A helical minibinder against a Corynebacterium S1 family peptidase

A phenylalanine in one of the target's loops marks this site on an S1 family peptidase from Corynebacterium. Around it lie loops rich in leucine and proline, and strands bearing mostly nonpolar side chains. All structures and binding outcomes here were computed, and none was measured in an experiment.

Target sequence: MHPAVAGFDKHGNKVGITAAHCGGPGTPVASLDNTKAGRIGTVARIGYGDISVIKFNKDVQLTRNYGRVSINRLGGVIPATGQQICKTGISTGTSCGPMLAISGPMLVSHLCGSFGDSGAPVYTRGRLVGIVNGGLFNLPSCRTPLQGPLHAPTGGTAWSVIKADLDDNGGVGAGFRLP

Starting binder, 76 residues: NKKKKEEEEEKKDLELMSELLKKMMEAFENKDKEAFLKLAEEFEKELKKAKLSPDIKKIFSLLFEMHIEYFKKEFN

Structure prediction before any mutation:
Amino acid sequence: MHPAVAGFDKHGNKVGITAAHCGGPGTPVASLDNTKAGRIGTVARIGYGDISVIKFNKDVQLTRNYGRVSINRLGGVIPATGQQICKTGISTGTSCGPMLAISGPMLVSHLCGSFGDSGAPVYTRGRLVGIVNGGLFNLPSCRTPLQGPLHAPTGGTAWSVIKADLDDNGGVGAGFRLP
Amino acid sequence: NKKKKEEEEEKKDLELMSELLKKMMEAFENKDKEAFLKLAEEFEKELKKAKLSPDIKKIFSLLFEMHIEYFKKEFN
């Protein structure tokens, strides 16, 4: 499974939010962190802004922790140009970089990200601001933060857009809250 | 028709700006200072003309500045 932001919805479901390319509704989901667990949920819906809404099995343990980082607040802030924002992904771990601009539903930043980071949380000071989609403009990807600044910027779907989509749909994921 | 042509022109300009930046990255990796600077001049001229949203132009302008600053540190 791609990295996911996890929580509860207003219906009592355990919910994950990740990038849309994890498959359509009904697609089984497994954990990259614990392959022994088998299937941990299913894709319930593809949301606006190229996100995927996952309904987790009842026995899945949810966490606010993404590596060594805790996410304790959801949205409420739009990062300004130049503000440091971070992501924690499977492929490149935790990396930070400046916010560049907002374009439609997307936060665009100079974070180091690569192919396995889709679905990773984008945050600032423990506050979720978005979910990674991928590198932009068909430019060379960033494999490691040490390679220097000449790489594709990273796009991520803004949390405000995700929240609106979840709540407007009213189904799985509506009223999303951290565990 | 008019909206469709504007979208096609925007896609064309987006591809151009991306390609110029990619070529600047390649020139830098090849240590080709003259090619890098020539491409940088072309990038600035084309970005001014590009039919791109202000947000996209801002992104490319900031990326461009990062490339120029890194070039100066590594070659000058």

The binder's first helix lay against target loop residues F137, L139, P140, L150 and H151. Its third helix crossed the target's strands at L100, A101 and V108 and reached P149 and L150. Each design was made from, and compared with, the best so far, called the working design. Substitutions always refer to the binder.

The first design combined S53P, in a loop, with K58Q and E65L in the third helix. Only K58 had steady contact, packing against and hydrogen bonding to target T81. The prediction was enhanced affinity, and this became the working design. Q58 kept the T81 bond and added one to the target's L100 backbone, while binder D55 traded contact with target I102 for a bond to S103. Glutamine's amide suits such polar partners, though the credit cannot be divided among the substitutions.

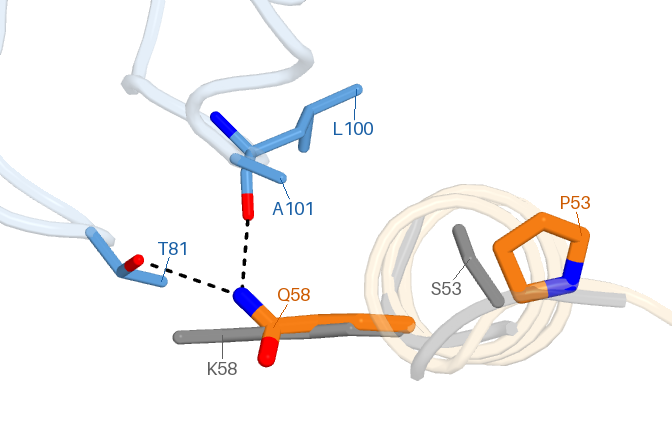
K58Q and S53P near target T81, L100 and A101, with old side chains gray, new ones orange and target residues blue. The close-ups each come from a single predicted structure, whose polar contacts are dashed; some don't hold up in repeat predictions, and the text doesn't count them.

Next came L14I, L63M and Y70G. In the first helix, L14 had touched target F137; in the third, L63 had touched L100 and P153, and Y70 had touched P149 and L150. Modelled binding was level with the working design. I14 kept its contact, M63 added target H110, and G70 merely grazed P149, suggesting that the tyrosine ring contributed little.

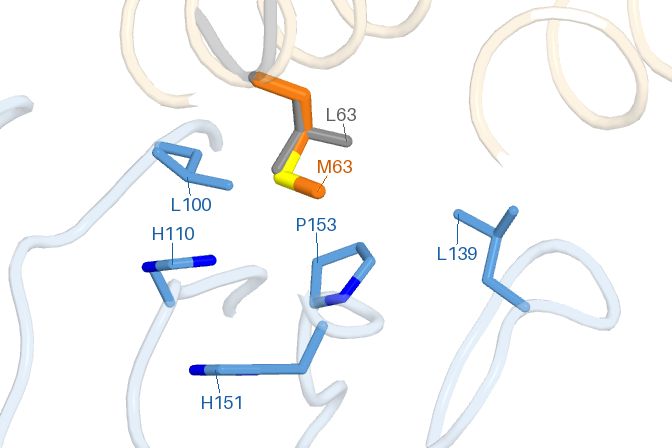
L63M among target L100, H110, L139, H151 and P153.

M25F and F28L, both in the first helix, were joined by L63E. M25 had spanned target L139, P140, L150 and H151, F28 had met L150, and L63 had met L100 and P153. The binder was expected to bind less tightly. F25 reached only P140 and L150, L28 kept L150, and E63 hydrogen bonded to H110. A rigid ring may fit worse than flexible methionine, and a charge among nonpolar residues may cost more than one bond repays.

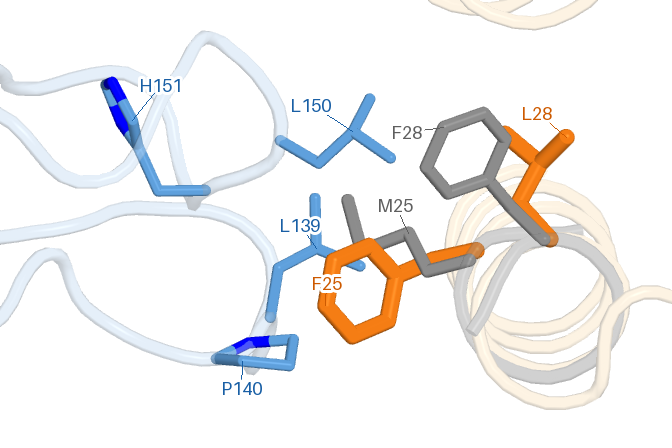
M25F and F28L beside target L139, P140, L150 and H151.

I59F altered a third-helix residue nestled among target L100, A101, V108 and F137. Predicted affinity fell sharply, and the binder could not be placed reliably. Since this substitution stood alone, the likely lesson is that the space accommodates isoleucine but not an aromatic ring.

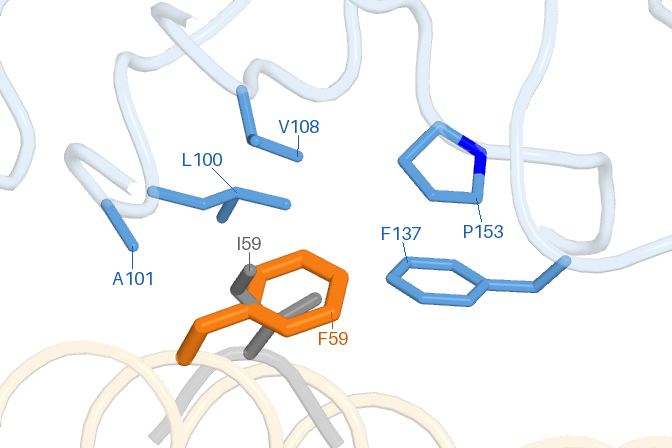
I59F with target L100, A101, V108, F137 and P153.

I59F was also combined with L21F, L62Q and Y70W. Besides I59's contacts, first-helix L21 had touched target L139, third-helix L62 had touched L100, and Y70 had touched P149 and L150. The computed result was a large loss, with no dependable pose. I59F could account for that by itself, so little was learned about its companions.

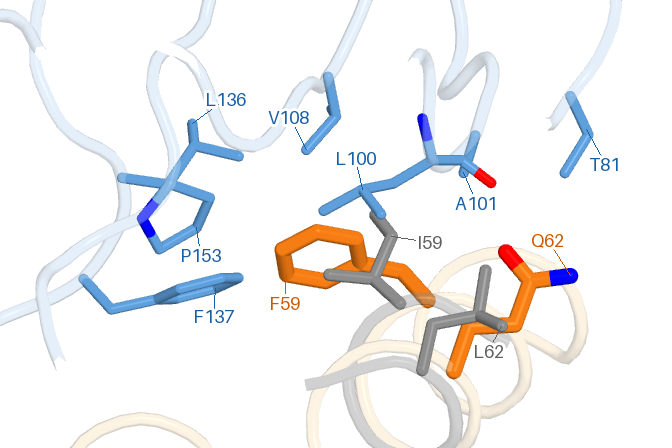
I59F and L62Q with target T81, L100, A101, V108, F137 and P153.

Another design carried K22R, F28D, F60M and L63K. First-helix K22 had grazed target N138, L139 and P140, F28 had met L150, third-helix F60 had met F137, and L63 had met L100 and P153. Weaker binding was predicted. D28 and M60 kept their partners, and K63 hydrogen bonded to H110 and the backbones of P149 and H151, while binder S18 lost its bond to the F137 backbone. The new bonds may not have repaid the cost of stripping water from charged groups.

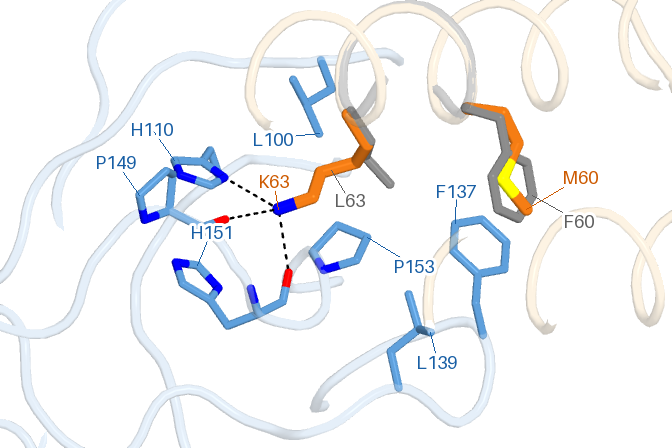
L63K and F60M near target L100, H110, F137, P149 and H151.

L21F, F28D, Q58Y and I59E replaced residues that had contacted, respectively, target L139, L150, T81 with L100, and the nonpolar cluster around V108. The set was predicted to reduce affinity greatly, and no trustworthy pose emerged. A carboxylate buried at position 59 was a plausible cause, though any of the four could have contributed.

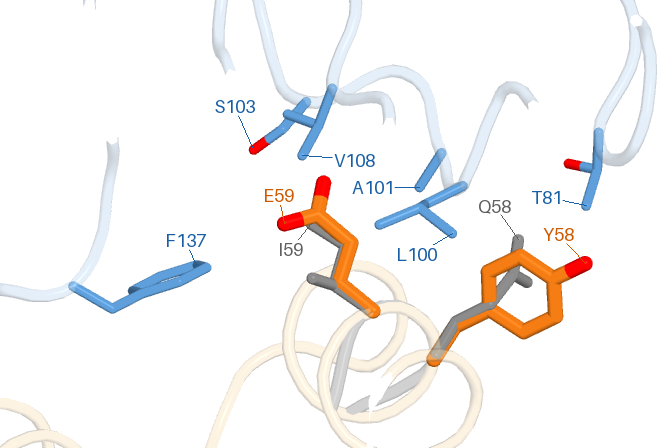
I59E and Q58Y laid onto the earlier design's pose, near target T81, L100, A101, V108 and F137.

Q58M alone replaced the amide bonded to target T81 and the L100 backbone. Modelled binding fell below the working design's. M58 only skimmed T81, L100 and A101, and binder L63 lost contact with L100. Methionine is similar in size but a poor hydrogen-bonding partner, which probably explained the loss.

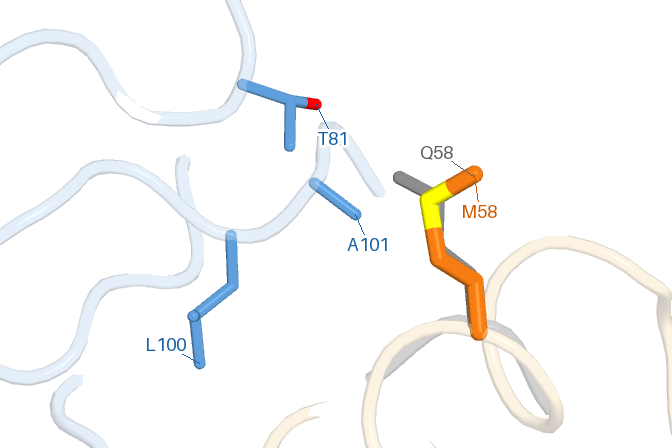
Q58M beside target T81, L100 and A101.

M25Y, F60K and L62Q changed the residues resting on the target's L139-to-H151 loop surface, F137 and L100, respectively. Far weaker binding was expected, and the binder's position was uncertain. All three brought polar groups to largely nonpolar contacts, a possible shared cause.

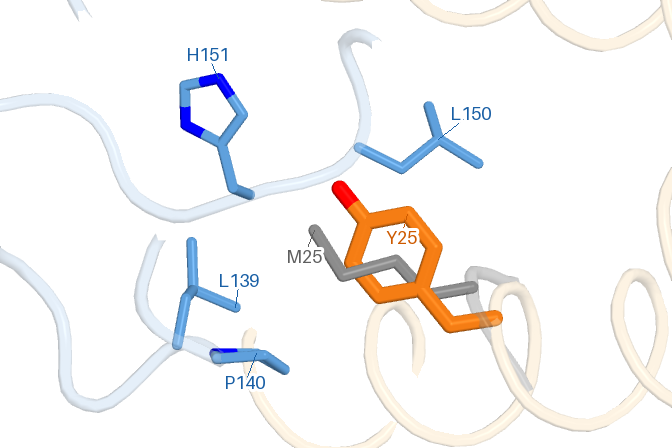
M25Y laid onto the earlier design's pose, near target L139, P140, L150 and H151.

Y70A removed the ring that had lain on target P149 and L150. It was predicted to be neutral for affinity. A70 still touched L150, and together with the earlier glycine it suggested that this position needed little bulk.

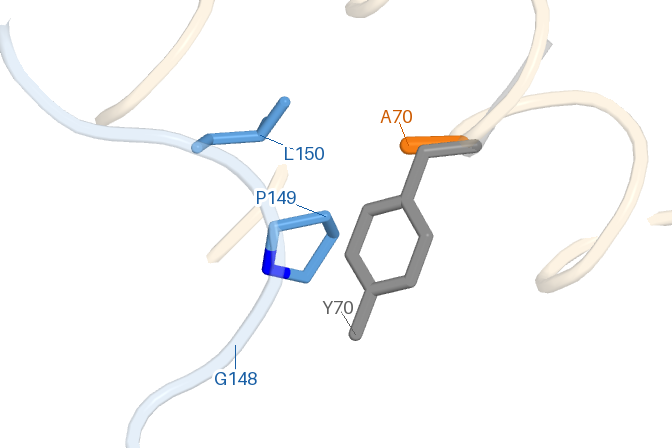
Y70A near target G148, P149 and L150.

H67L changed a third-helix histidine that had leaned on target L150. Computed binding improved, and the substitution entered the working design. L67 lay against P149, while binder L63 gained target H110 and Y70 gained G148. A nonpolar side chain probably suited this proline and leucine surface better than a polar imidazole.

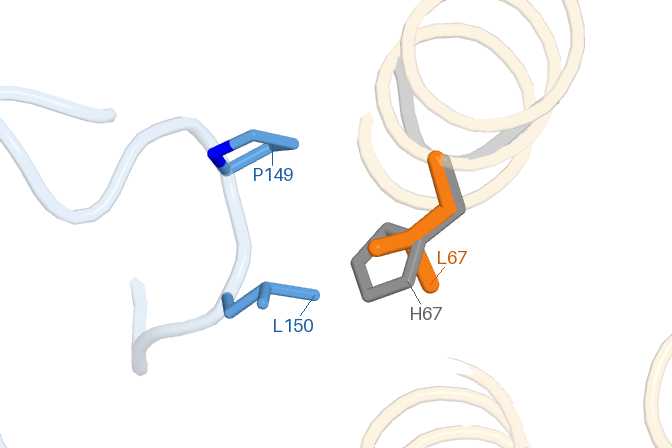
H67L beside target P149 and L150.

L16K, Q58L and L63M followed. First-helix L16 had no steady contact, Q58 had bonded to target T81 and L100, and L63 had touched L100, H110 and P153. The binder was expected to bind just as tightly. K16 stayed off the target, M63 kept the same partners, and L58 only brushed L100 and A101. Glutamine's bonds thus seemed helpful but not indispensable; the contacts did not explain why their loss was tolerated here.

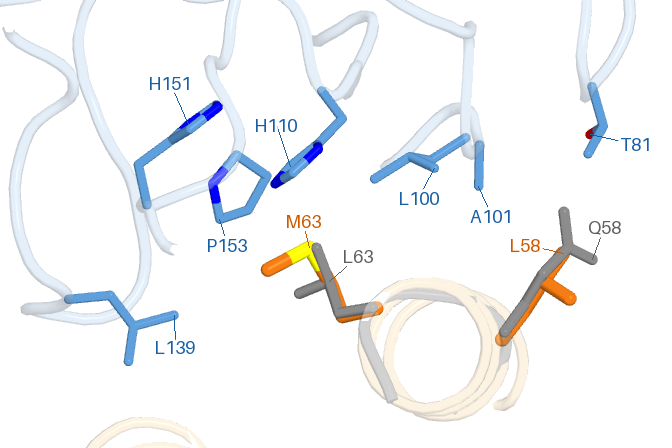
L63M and Q58L near target T81, L100, A101, H110 and P153.

L14Y, S18F and F28Y all lay in the first helix. L14 and S18 had touched target F137, S18 also bonding to its backbone, and F28 had touched L150. Predicted affinity dropped steeply, leaving no credible pose. Two new rings beside F137 may have crowded it.

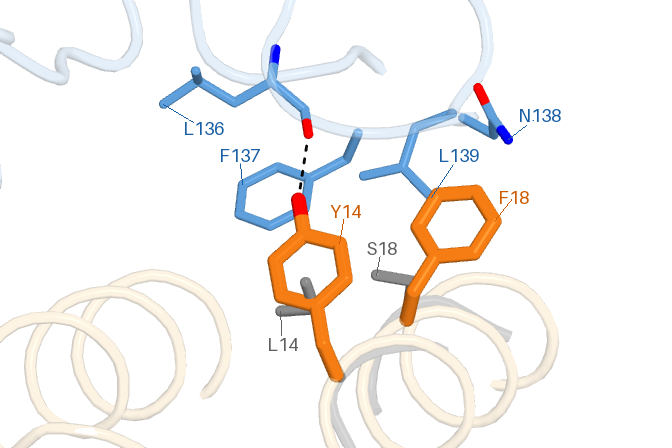
S18F and L14Y near target L136, F137, N138 and L139.

L21M, E29Q and F60I replaced residues touching target L139, L150 and F137, respectively. The modelled outcome was a large loss. M21 held L139, but first-helix Q29 and third-helix I60 scarcely reached their partners, and binder L67 and Y70 lost target P149 and G148. Losing the ring against F137 may have loosened the third helix, though F60I was never tried alone.

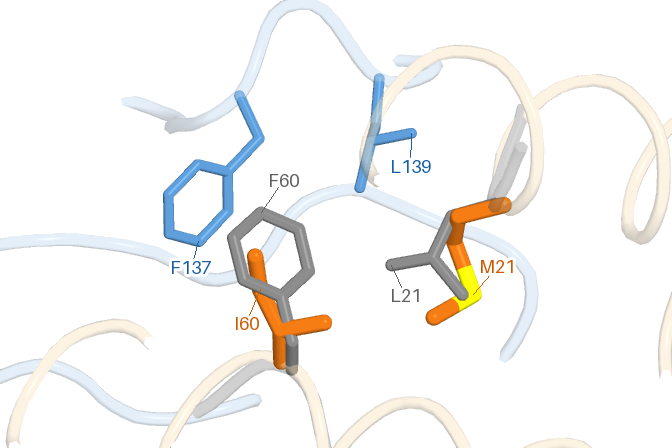
L21M and F60I with target F137 and L139.

S18T, Q58I, L67M and Y70H came together. S18 had bonded to target F137, Q58 to T81 and L100, while L67 had touched P149 and Y70 had spanned G148 to L150. Binding was expected to be much weaker. T18 and I58 lacked the old hydrogen bonds, M67 moved to L150, and H70 lost G148. Binder I59 also lost target L100, and L63 lost H110, so several small disturbances may have accumulated despite a new bond from K22 to the N138 backbone.

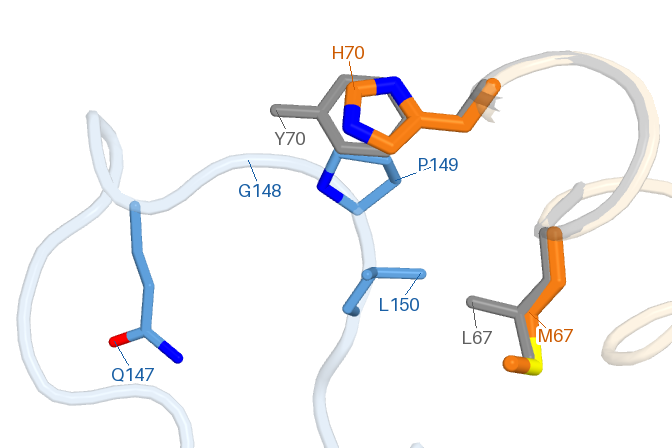
Y70H and L67M near target Q147, G148, P149 and L150.

K22R, E29Q and third-helix I56V were conservative substitutions. K22 had grazed target N138 and L139, E29 had touched L150, and I56 had grazed S103. Predicted affinity was about unchanged. The replacements kept those contacts, and binder S18 lost its bond to F137, which therefore appeared dispensable.

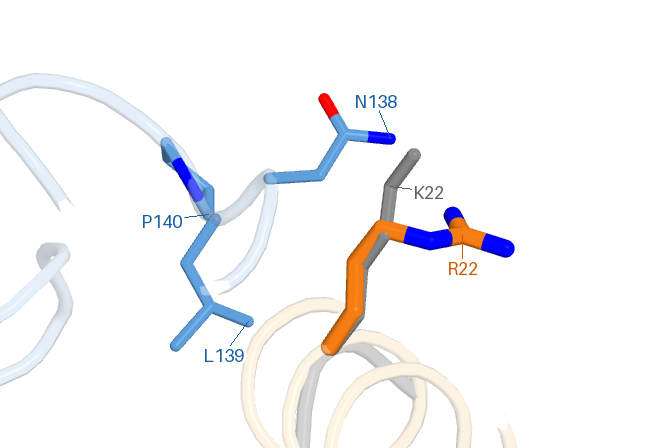
K22R near target N138, L139 and P140.

L14I, K31G, L63M and L67F were then combined. L14 had touched target F137, loop residue K31 nothing steadily, L63 had touched L100, H110 and P153, and L67 had touched P149. Computed binding improved, making this the working design. I14 kept F137, G31 made no steady contact, M63 kept H110 and P153, and F67 settled on L150; the S18 bond was again lost. Because L14I and L63M had appeared in neutral designs, the new ring was a plausible contributor, but its effect was not separated from the others.

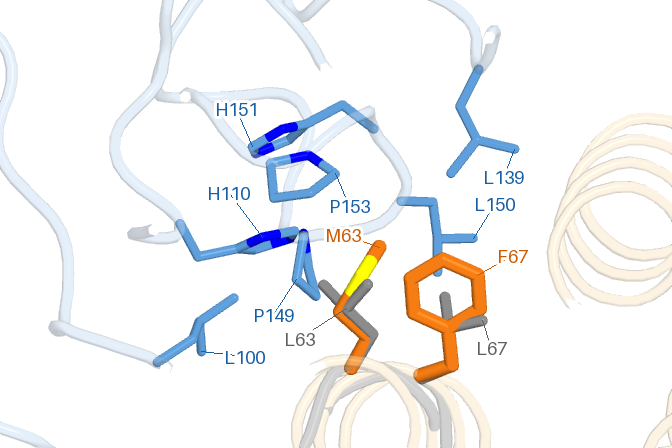
L63M and L67F among target L100, H110, P149, L150 and P153.

Y70F removed the hydroxyl from the ring lying along target G148, P149 and L150. The binder was expected to bind about as tightly, and tyrosine was retained. F70 kept all three contacts, so the hydroxyl apparently added little.

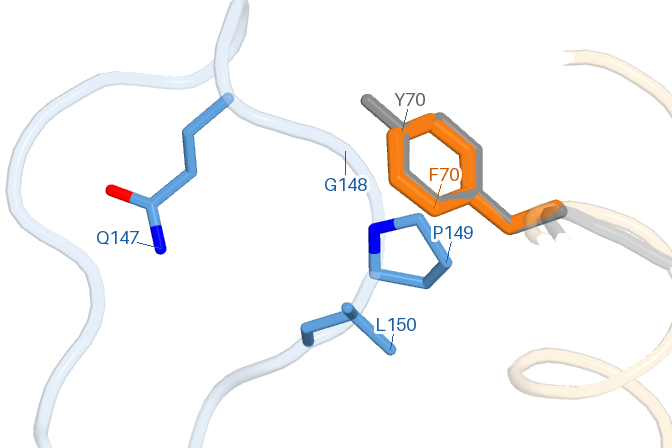
Y70F beside target Q147, G148, P149 and L150.

The best design overall carried L14I, K31G, S53P, K58Q, L63M, E65L and H67F relative to the start. It was predicted to bind far better than the starting binder, with a confidently modelled interface.

Final sequence: NKKKKEEEEEKKDIELMSELLKKMMEAFENGDKEAFLKLAEEFEKELKKAKLPPDIKQIFSLMFLMFIEYFKKEFN

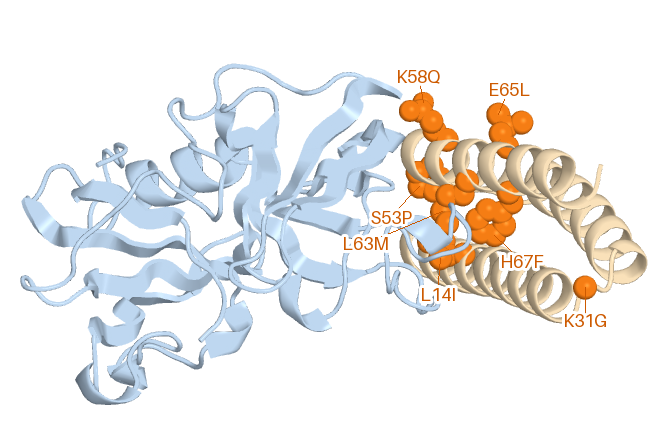
The whole final complex, with the target pale blue, the binder pale orange and side chains that differ from the start as orange spheres.

For this target, the predictions favored a closely fitted nonpolar interface with a polar anchor. Binder position 59 suited isoleucine among target L100, A101, V108 and F137, and position 67 suited leucine or phenylalanine against P149 and L150. Position 63 accepted leucine or methionine near H110 and P153. Glutamine at 58 was preferred to methionine, probably for its bonds to T81 and the L100 backbone. Binder L21, M25, F28, F60 and L62 looked worth keeping, although they were only changed in combinations, whereas position 70 tolerated both small and aromatic residues. The predictions argued against a ring at 59 and, less directly, against added bulk at 14 and 18 or charges at 28, 59, 60 and 63, even where a charge brought new hydrogen bonds.